Sequence changes in a nanobody designed against KhpA

The target is the bacterial RNA-binding protein KhpA.

Target sequence: MPELVRTIVQALADQPDAVAVTELDRGRMKVIQLKVSSEDLGRVIGRDGRVANAIRALLDAAPGHDRWKLEIVD

Starting nanobody, numbered sequentially along the chain: EVQLVESGGGLVQPGGSLRLSCTASGMISGVYGMGWYRQAPGNQRELAATITNKGSTYYADSVKGRFTISRDKNTVYLQMNSLKPEDTAVYYCHLLEFPDWDDVAEYWGQGTQVTVSS

Here is the predicted structure of the unmutated complex.
Amino acid sequence: MPELVRTIVQALADQPDAVAVTELDRGRMKVIQLKVSSEDLGRVIGRDGRVANAIRALLDAAPGHDRWKLEIVD
Amino acid sequence: EVQLVESGGGLVQPGGSLRLSCTASGMISGVYGMGWYRQAPGNQRELAATITNKGSTYYADSVKGRFTISRDKNTVYLQMNSLKPEDTAVYYCHLLEFPDWDDVAEYWGQGTQVTVSS
């Protein structure tokens, strides 16, 4: 799932080289930490959070036993 | 507005193969991903495979090595080989489009039944 998130966000970003995706294991869930340039933050969140929520919905449909949470840092 | 047209489902014996197709009609703007979700009776809809407009692919572990997603222009294909009874589900084409800087649009197909049974 981290690679899918990175691919989508890099395609959206004006500064794709600044996109960083880190996976953290928090026991009962896995966390995807997404960092983007400050100029891209609004694009990744979207109007009324709709872009971020679309990414979260995609993670909720992830197959297997893993539970994924998206954290957008900065 | 985008419409998704699916085809290719059916009944097949274990070990068999099927190929699903989904064509997006209408205008697609911005970055998008296309793929297939599946839902077995009594289960939640889950992602099976997806391909982005840049050609990156993702597969669920349960289908990896057996399913291959590909794209030709506005049509996405899911080649399903070595089918198992566990693959029995309704398969939904899914499109995620980013038409504007701060917007997203999501589209679903009508679903096609895939049944793997002897």
């Amino acid at each position: 799932m981290p690679e899918l998130v990175r691919t989508i966000v890099q395609a959206l970003a004006d500064q794709p080289d600044a996109v960083a995706v880190t996976e953290l294991d928090r026991g009962r869930m896995k966390v995807i930490q997404l960092k983007v340039s400050s100029e891209d933050l609004g694009r990744v969140i979207g109007r009324d959070g709709r872009v971020a929520n679309a990414i979260r919905a995609l993670l909720d449909a992830a197959p297997g036993h893993d539970r994924w949470k998206l954290e957008i840092v900065d | 507005e985008v419409q998704l047209v699916e085809s290719g489902g059916g009944l097949v014996q274990p070990g068999g193969s099927l190929r699903l197709s989904c064509t997006a009609s209408g205008m697609i703007s911005g970055v998008y991903g296309m793929g297939w979700y599946r839902q077995a009776p009594g289960n939640q809809r889950e992602l099976a495979a997806t391909i982005t407009n840049k050609g990156s692919t993702y597969y669920a572990d349960s289908v990896k090595g057996r399913f291959t997603i590909s794209r030709d222009k506005n049509t996405v294909y899911l080649q399903m080989n070595s089918l198992k009874p566990e693959d029995t589900a309704v398969y939904y084409c899914h499109l995620l489009e980013f038409p504007d800087w701060d917007d997203v649009a999501e589209y679903w197909g009508q679903g096609t039944q895939v049944t793997v049974s002897s």

All structures are computed, and the effect of each sequence change is inferred from predictions rather than measured.

(1) Summary for F98Y/D103L: a predicted setback. Both swaps lie in the binder's CDR3, where one adds a hydroxyl to an aromatic ring and the other replaces an acid with a hydrophobic side chain. Neither the starting design nor the mutant can be placed reliably on KhpA, so there are no contacts to explain the difference. The starting design remains the incumbent.

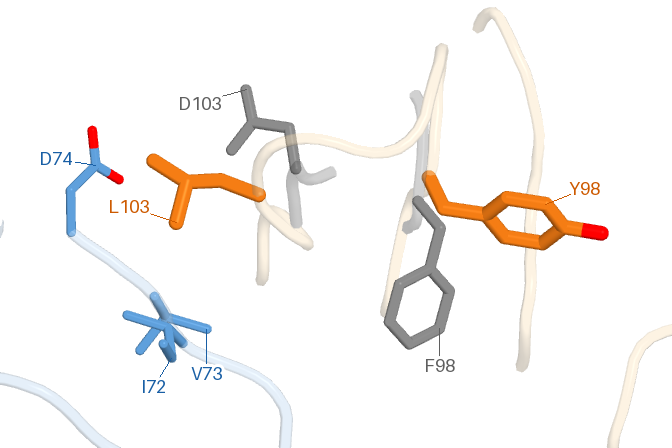
F98Y/D103L near target I72, V73 and D74, with the old binder laid onto the new pose, old side chains in gray, new ones in orange and target residues in blue. Here and below, any dashes link polar atoms that lie close in one sampled model; a bond that most other predictions lack is treated as absent in the text.

(2) T52V/S56N, in CDR2, is predicted to render the binder more potent at binding the target. A defined binding mode now emerges, with binder V52 and N56 both resting against T7 in the target's first helix. Valine has nearly the shape of threonine but carries a methyl in place of the hydroxyl, which may make it easier to bury against a helix, while asparagine reaches farther than serine. The swaps arrive together, so neither can be credited alone. Both are carried forward in the new incumbent.

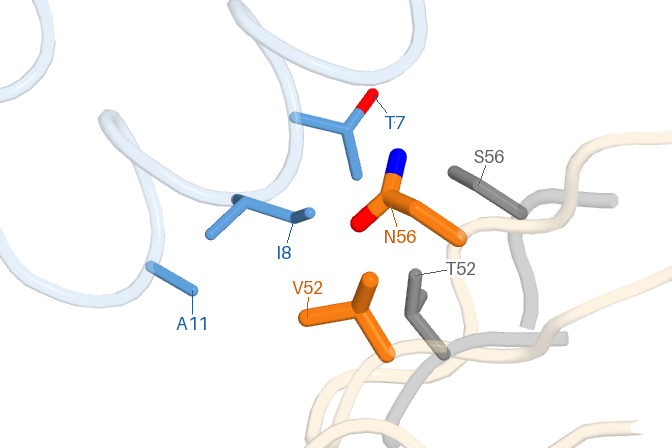
T52V/S56N with target T7, I8 and A11.

(3) If F98Y is applied to the incumbent, binding is expected to go down sharply. Binder F98, in CDR3, sits against target I8, L12 and V51, a wholly aliphatic patch well suited to a nonpolar ring. With tyrosine there, the complex no longer has a dependable arrangement. The only added group is a hydroxyl, so a reasonable inference is that the patch lacks either the room for it or a hydrogen-bond partner to offset its burial. F98 is retained.

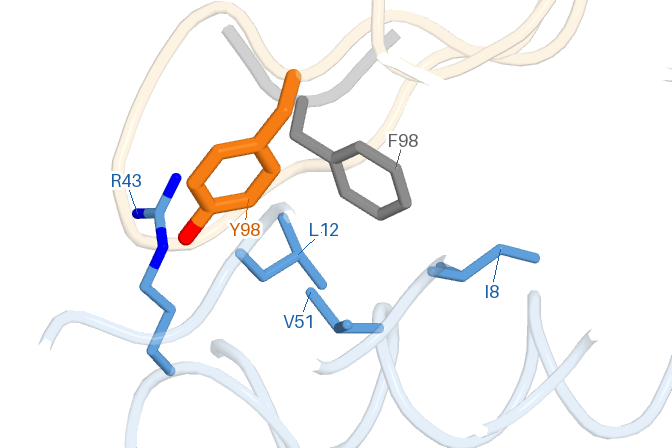
F98Y with target I8, L12, R43 and V51, the mutant laid onto the earlier design's pose.

(4) When L96F is applied, predicted contact with the target weakens greatly. Binder L96, at the base of CDR3, only grazes target A54 and L58. Such light contact might seem to invite a larger hydrophobic residue, yet the mutant cannot be positioned with any certainty. A flat, rigid ring may fit this spot less well than the branched side chain of leucine. The incumbent is unchanged.

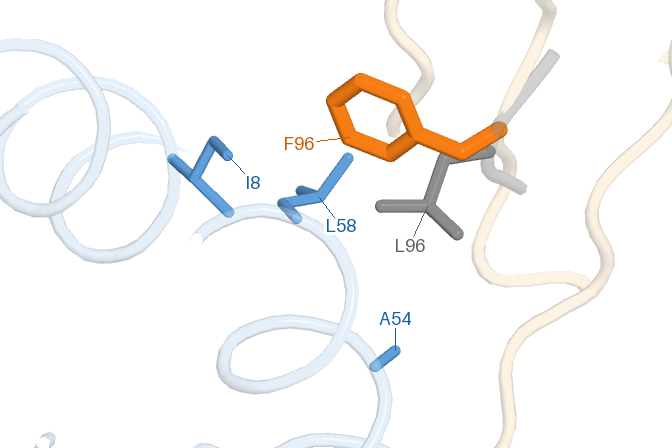
L96F with target I8, A54 and L58.

(5) From what the model says, L96F/F98Y likely diminishes binding by a wide margin. The incumbent uses these CDR3 positions to brush target A54 and L58 and to cover target I8, L12 and V51, whereas the double mutant has no trustworthy placement. Each swap is unfavorable alone, and there is no sign that one compensates for the other. Neither is kept.

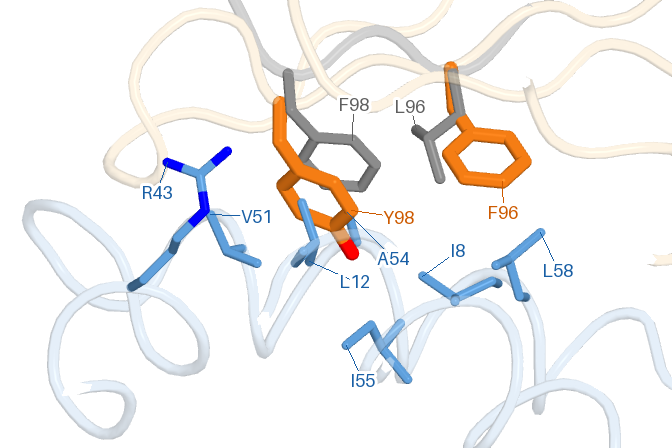
L96F/F98Y with target I8, L12, R43, V51, A54, I55 and L58, the mutant laid onto the earlier design's pose.

(6) Summary for N56Y/W101A: a predicted improvement. In CDR2, binder N56 reaches only target T7, whereas Y56 lies along E3, L4 and T7 and forms a hydrogen bond to the backbone of target L4. Tyrosine offers both a broad face and a polar tip, a plausible match for this partly polar start of the helix. In CDR3, binder W101 contacts target G42 and R43, and the much smaller A101 keeps only R43. Framework residue L47 of the binder also comes into contact with target A61. The wider CDR2 footprint is an attractive explanation, but removal of the bulky tryptophan may contribute too. The double mutant becomes the incumbent.

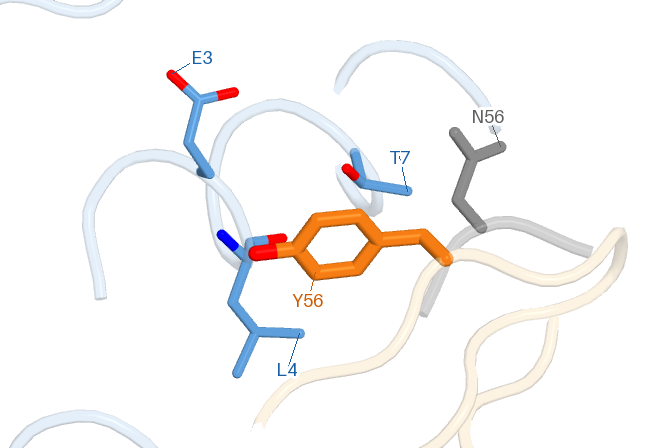
N56Y with target E3, L4 and T7.

(7) L96F, on this new background, is predicted to render the binder much less potent. Binder L96 now sits more firmly against target A54 and L58, and replacing it with phenylalanine again leaves the binding mode unresolved. Leucine appears to complement this small hydrophobic surface already, and the changes at binder positions 56 and 101 do not make the ring acceptable. L96 stays.

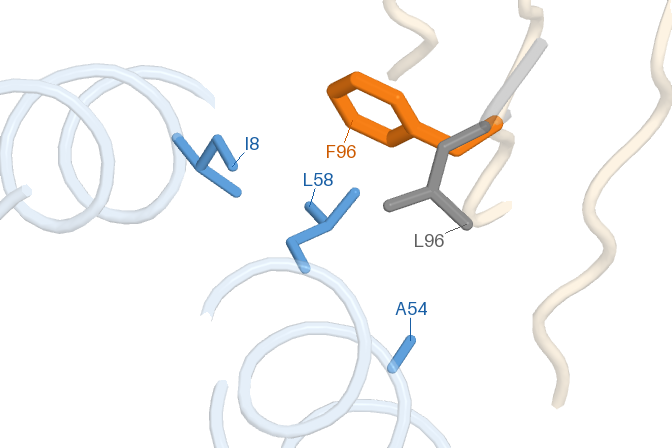
L96F with target I8, A54 and L58.

(8) If Y56P is applied to the binder, binding is expected to go down. The complex remains defined, but binder P56 touches only target T7, giving up the contacts with E3 and L4 and the hydrogen bond to the L4 backbone. Nearby, binder V52 loses contact with target I8. Proline is short, has no polar side-chain group and constrains the backbone, so it may both cover less of the helix and reshape CDR2. This single swap supports a contribution from tyrosine, although it cannot separate lost contact from loop distortion. The incumbent keeps Y56.

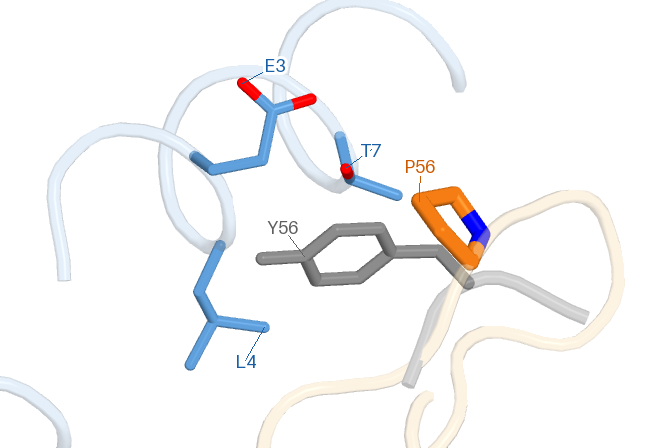
Y56P with target E3, L4 and T7.

(9) When F98Y is applied to the present incumbent, contact with the target should weaken markedly, according to the prediction. Binder F98 still occupies the patch formed by target I8, L12 and V51, and the tyrosine mutant once more lacks a reliable position on KhpA. The same result on a second, better background strengthens the inference that this site disfavors a polar tip on the ring. The swap is discarded.

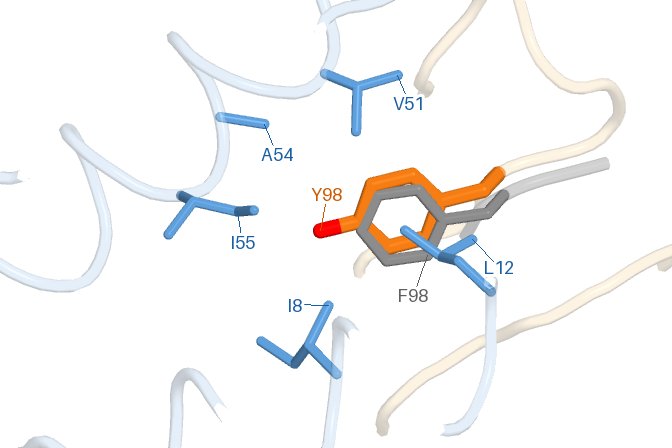
F98Y with target I8, L12, V51, A54 and I55.

(10) From what the model says, V31W likely diminishes binding severely. Binder V31, in CDR1, rests on target A11 and L12 near the end of the first helix. With tryptophan, no convincing complex is obtained. Both side chains are hydrophobic, so size and shape are the likelier cause: a compact valine can lie close to the helix, where an indole might hold the surfaces apart. V31 is retained.

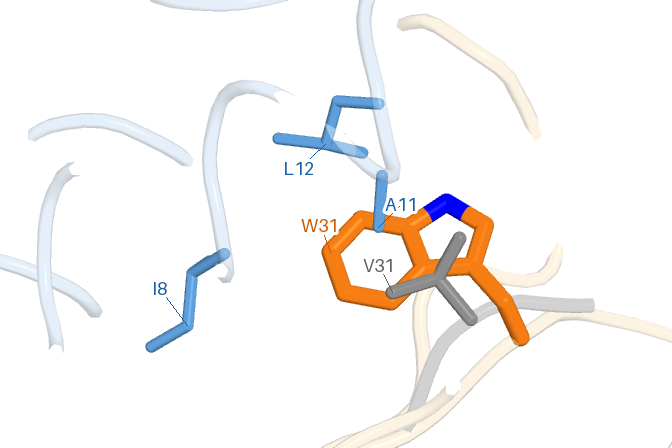
V31W with target I8, A11 and L12.

(11) Summary for Y56R/F98W: a large predicted setback. The swaps alter both the CDR2 tyrosine that spans target E3, L4 and T7 and the CDR3 phenylalanine that covers target I8, L12 and V51, and the mutant's placement becomes uncertain. Arginine could in principle pair with target E3, but no such interaction is established. Tryptophan, like tyrosine, brings extra bulk and a polar group to the aliphatic patch. Either swap or both could be responsible, and the incumbent stands.

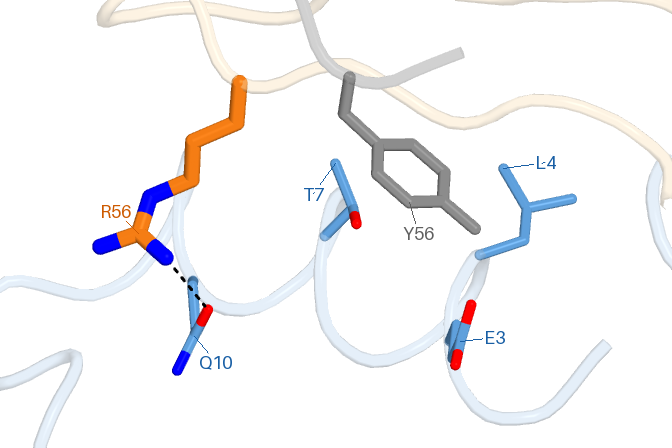
Y56R with target E3, L4, T7 and Q10.

(12) V104W is predicted to render the binder far less potent. Binder V104, in CDR3, lies against target R50 and A54, on the helix that binder L96 also contacts. Tryptophan often stacks favorably on arginine, but here the mutant yields no well-defined complex. The space beside this helix may suit only a compact side chain, or the indole may disturb the conformation of CDR3. V104 stays.

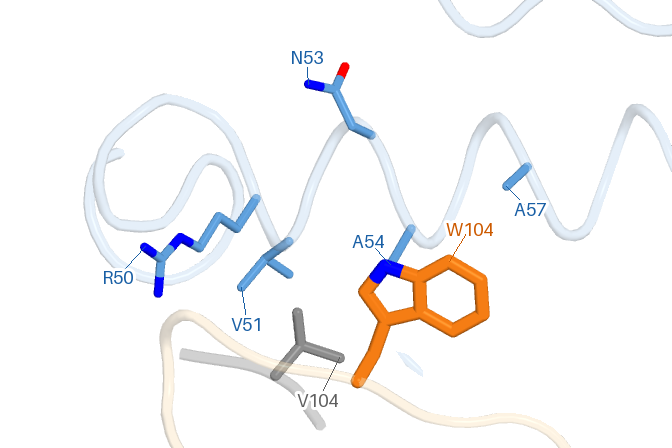
V104W with target R50, V51, N53, A54 and A57.

(13) If Y56I/Y58I is applied to the binder, binding is expected to go down steeply. These CDR2 tyrosines together cover the target's N-terminal end, Y56 on E3, L4 and T7 and Y58 on M1 and L4. With isoleucine at both positions, the binder cannot be located dependably. Isoleucine is hydrophobic but shorter, and it supplies neither a flat face nor a hydrogen-bonding group, which suggests that hydrophobicity alone is insufficient here. The share of each swap is unknown, and both tyrosines are kept.

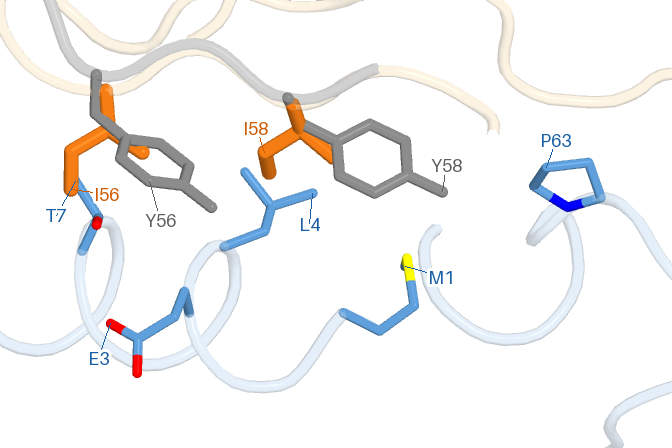
Y56I/Y58I with target M1, E3, L4, T7 and P63, the mutant laid onto the earlier design's pose.

(14) When V104Y is applied, modelled contact with the target weakens substantially. The valine's fit against target R50 and A54 gives way to an indeterminate binding mode, as it does with tryptophan. Since two different aromatic residues behave alike, bulk at binder position 104 seems a likelier problem than the chemistry of either ring. The incumbent is unchanged.

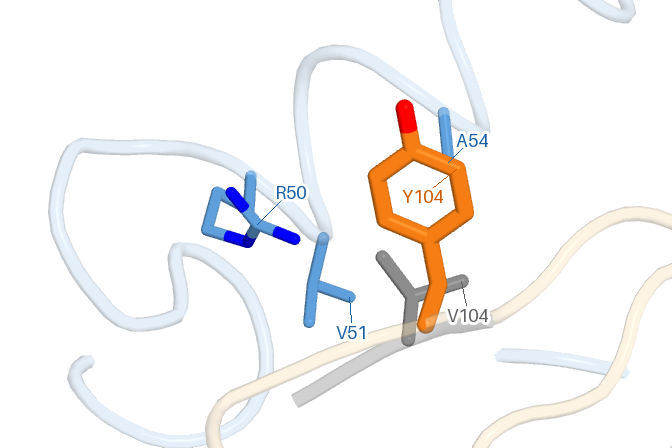
V104Y with target R50, V51 and A54.

(15) From what the model says, G33V likely enhances binding. Binder G33, in CDR1, has no side chain and makes no consistent contact with KhpA, whereas V33 reaches target I8. The valine probably fills a vacant space beside the hydrophobic patch that binder F98 covers, and it may also stiffen the loop. Unlike the enlargements at positions 31 and 104, this swap adds modest volume where no contact existed. It is carried forward in the new incumbent.

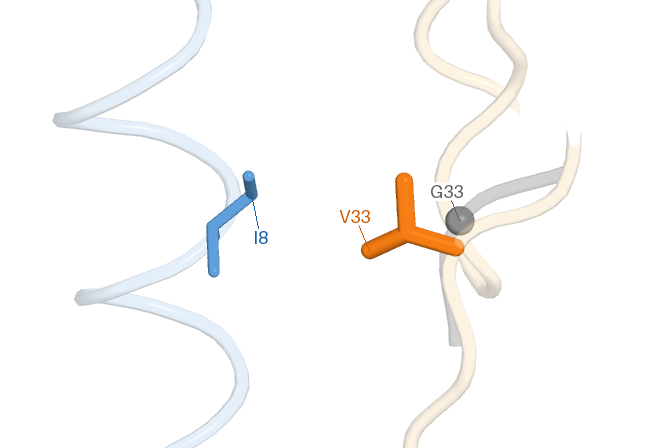
G33V with target I8.

(16) Summary for Y58R/L96F: a predicted setback. This time a mutant carrying F96 keeps a defined binding mode, with the ring touching target A57 as well as A54 and L58, and binder F98 also reaching target A54. Against these gains, binder R58 retains target M1 but loses L4, binder T50 also loses target L4, and binder V104 loses target V51. Phenylalanine can therefore be accommodated at position 96 in some contexts, though perhaps only by shifting its neighbors, and arginine seems a poorer cover than tyrosine for the nonpolar L4. The two effects cannot be separated, and neither swap is kept.

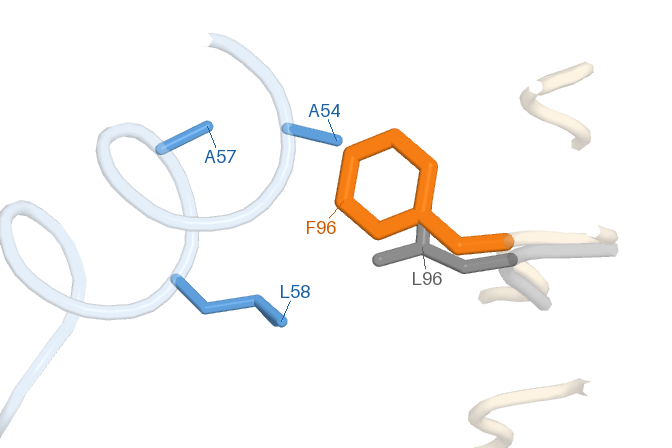
L96F with target A54, A57 and L58.

(17) N53S is predicted to render the binder more potent. Neither asparagine nor serine at this CDR2 position contacts the target consistently, and the only accompanying change is that binder F98 no longer touches target I8. The contacts do not explain the gain, although an indirect effect on loop shape is possible. The mutant becomes the incumbent.

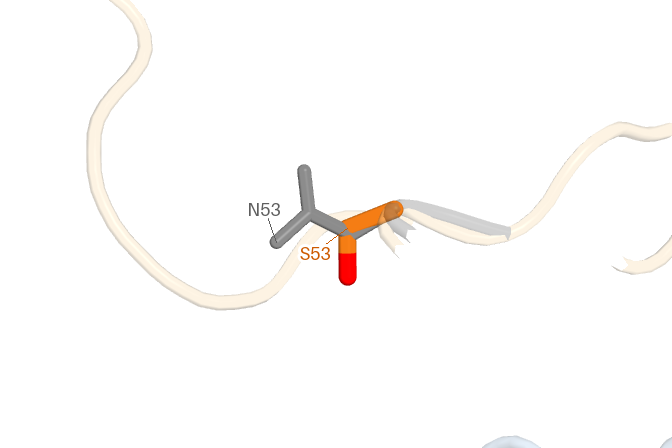
N53S, with no target residue close enough to be drawn.

The best design overall carries G33V/T52V/N53S/S56Y/W101A relative to the start. Its predicted binding is far better than that of the starting nanobody, although confidence in the modelled interface is only moderate.

Final sequence: EVQLVESGGGLVQPGGSLRLSCTASGMISGVYVMGWYRQAPGNQRELAATIVSKGYTYYADSVKGRFTISRDKNTVYLQMNSLKPEDTAVYYCHLLEFPDADDVAEYWGQGTQVTVSS

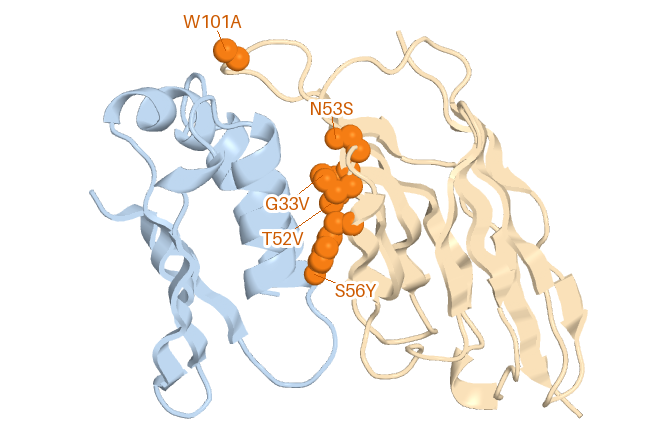
The whole final complex, with the target in pale blue, the binder in pale orange and side chains that differ from the start as orange spheres.

The predictions favor a binder that covers two helical surfaces of KhpA with closely sized, mostly hydrophobic side chains. On the first helix, small aliphatic residues suit the middle and far end: binder V52 on target T7, V33 on I8, and V31 on A11 and L12. The N-terminal end favors broad aromatic cover, with binder Y56 on target E3, L4 and T7 and Y58 on M1 and L4, assisted by binder T50 on L4. Binder F98 bridges target L12 and V51 and is best left as an unsubstituted ring. The other helix favors aliphatic partners, namely binder L96 on target A54 and L58, and V104 on R50, V51 and A54.

Polar and framework contacts complete the modelled interface, although their individual contributions are not isolated. An acid at binder position 103 forms salt bridges with target R47 and R50. Binder D102 lies against target G46 and R47, with a hydrogen bond between its backbone and that of R47, and a small A101 suffices beside target R43. In the binder's framework, Y37 contacts target A61, L47 makes a backbone hydrogen bond to the same residue, and E46 and A60 meet target P63.

The predictions disfavor large aromatics at binder positions 31 and 104, phenylalanine at 96, a hydroxyl on the ring at 98 and proline at 56. Combined swaps that remove either CDR2 tyrosine also fare poorly. Added volume is favored where a small side chain fills an empty position, as valine does at 33, and disfavored where an aliphatic residue already fits.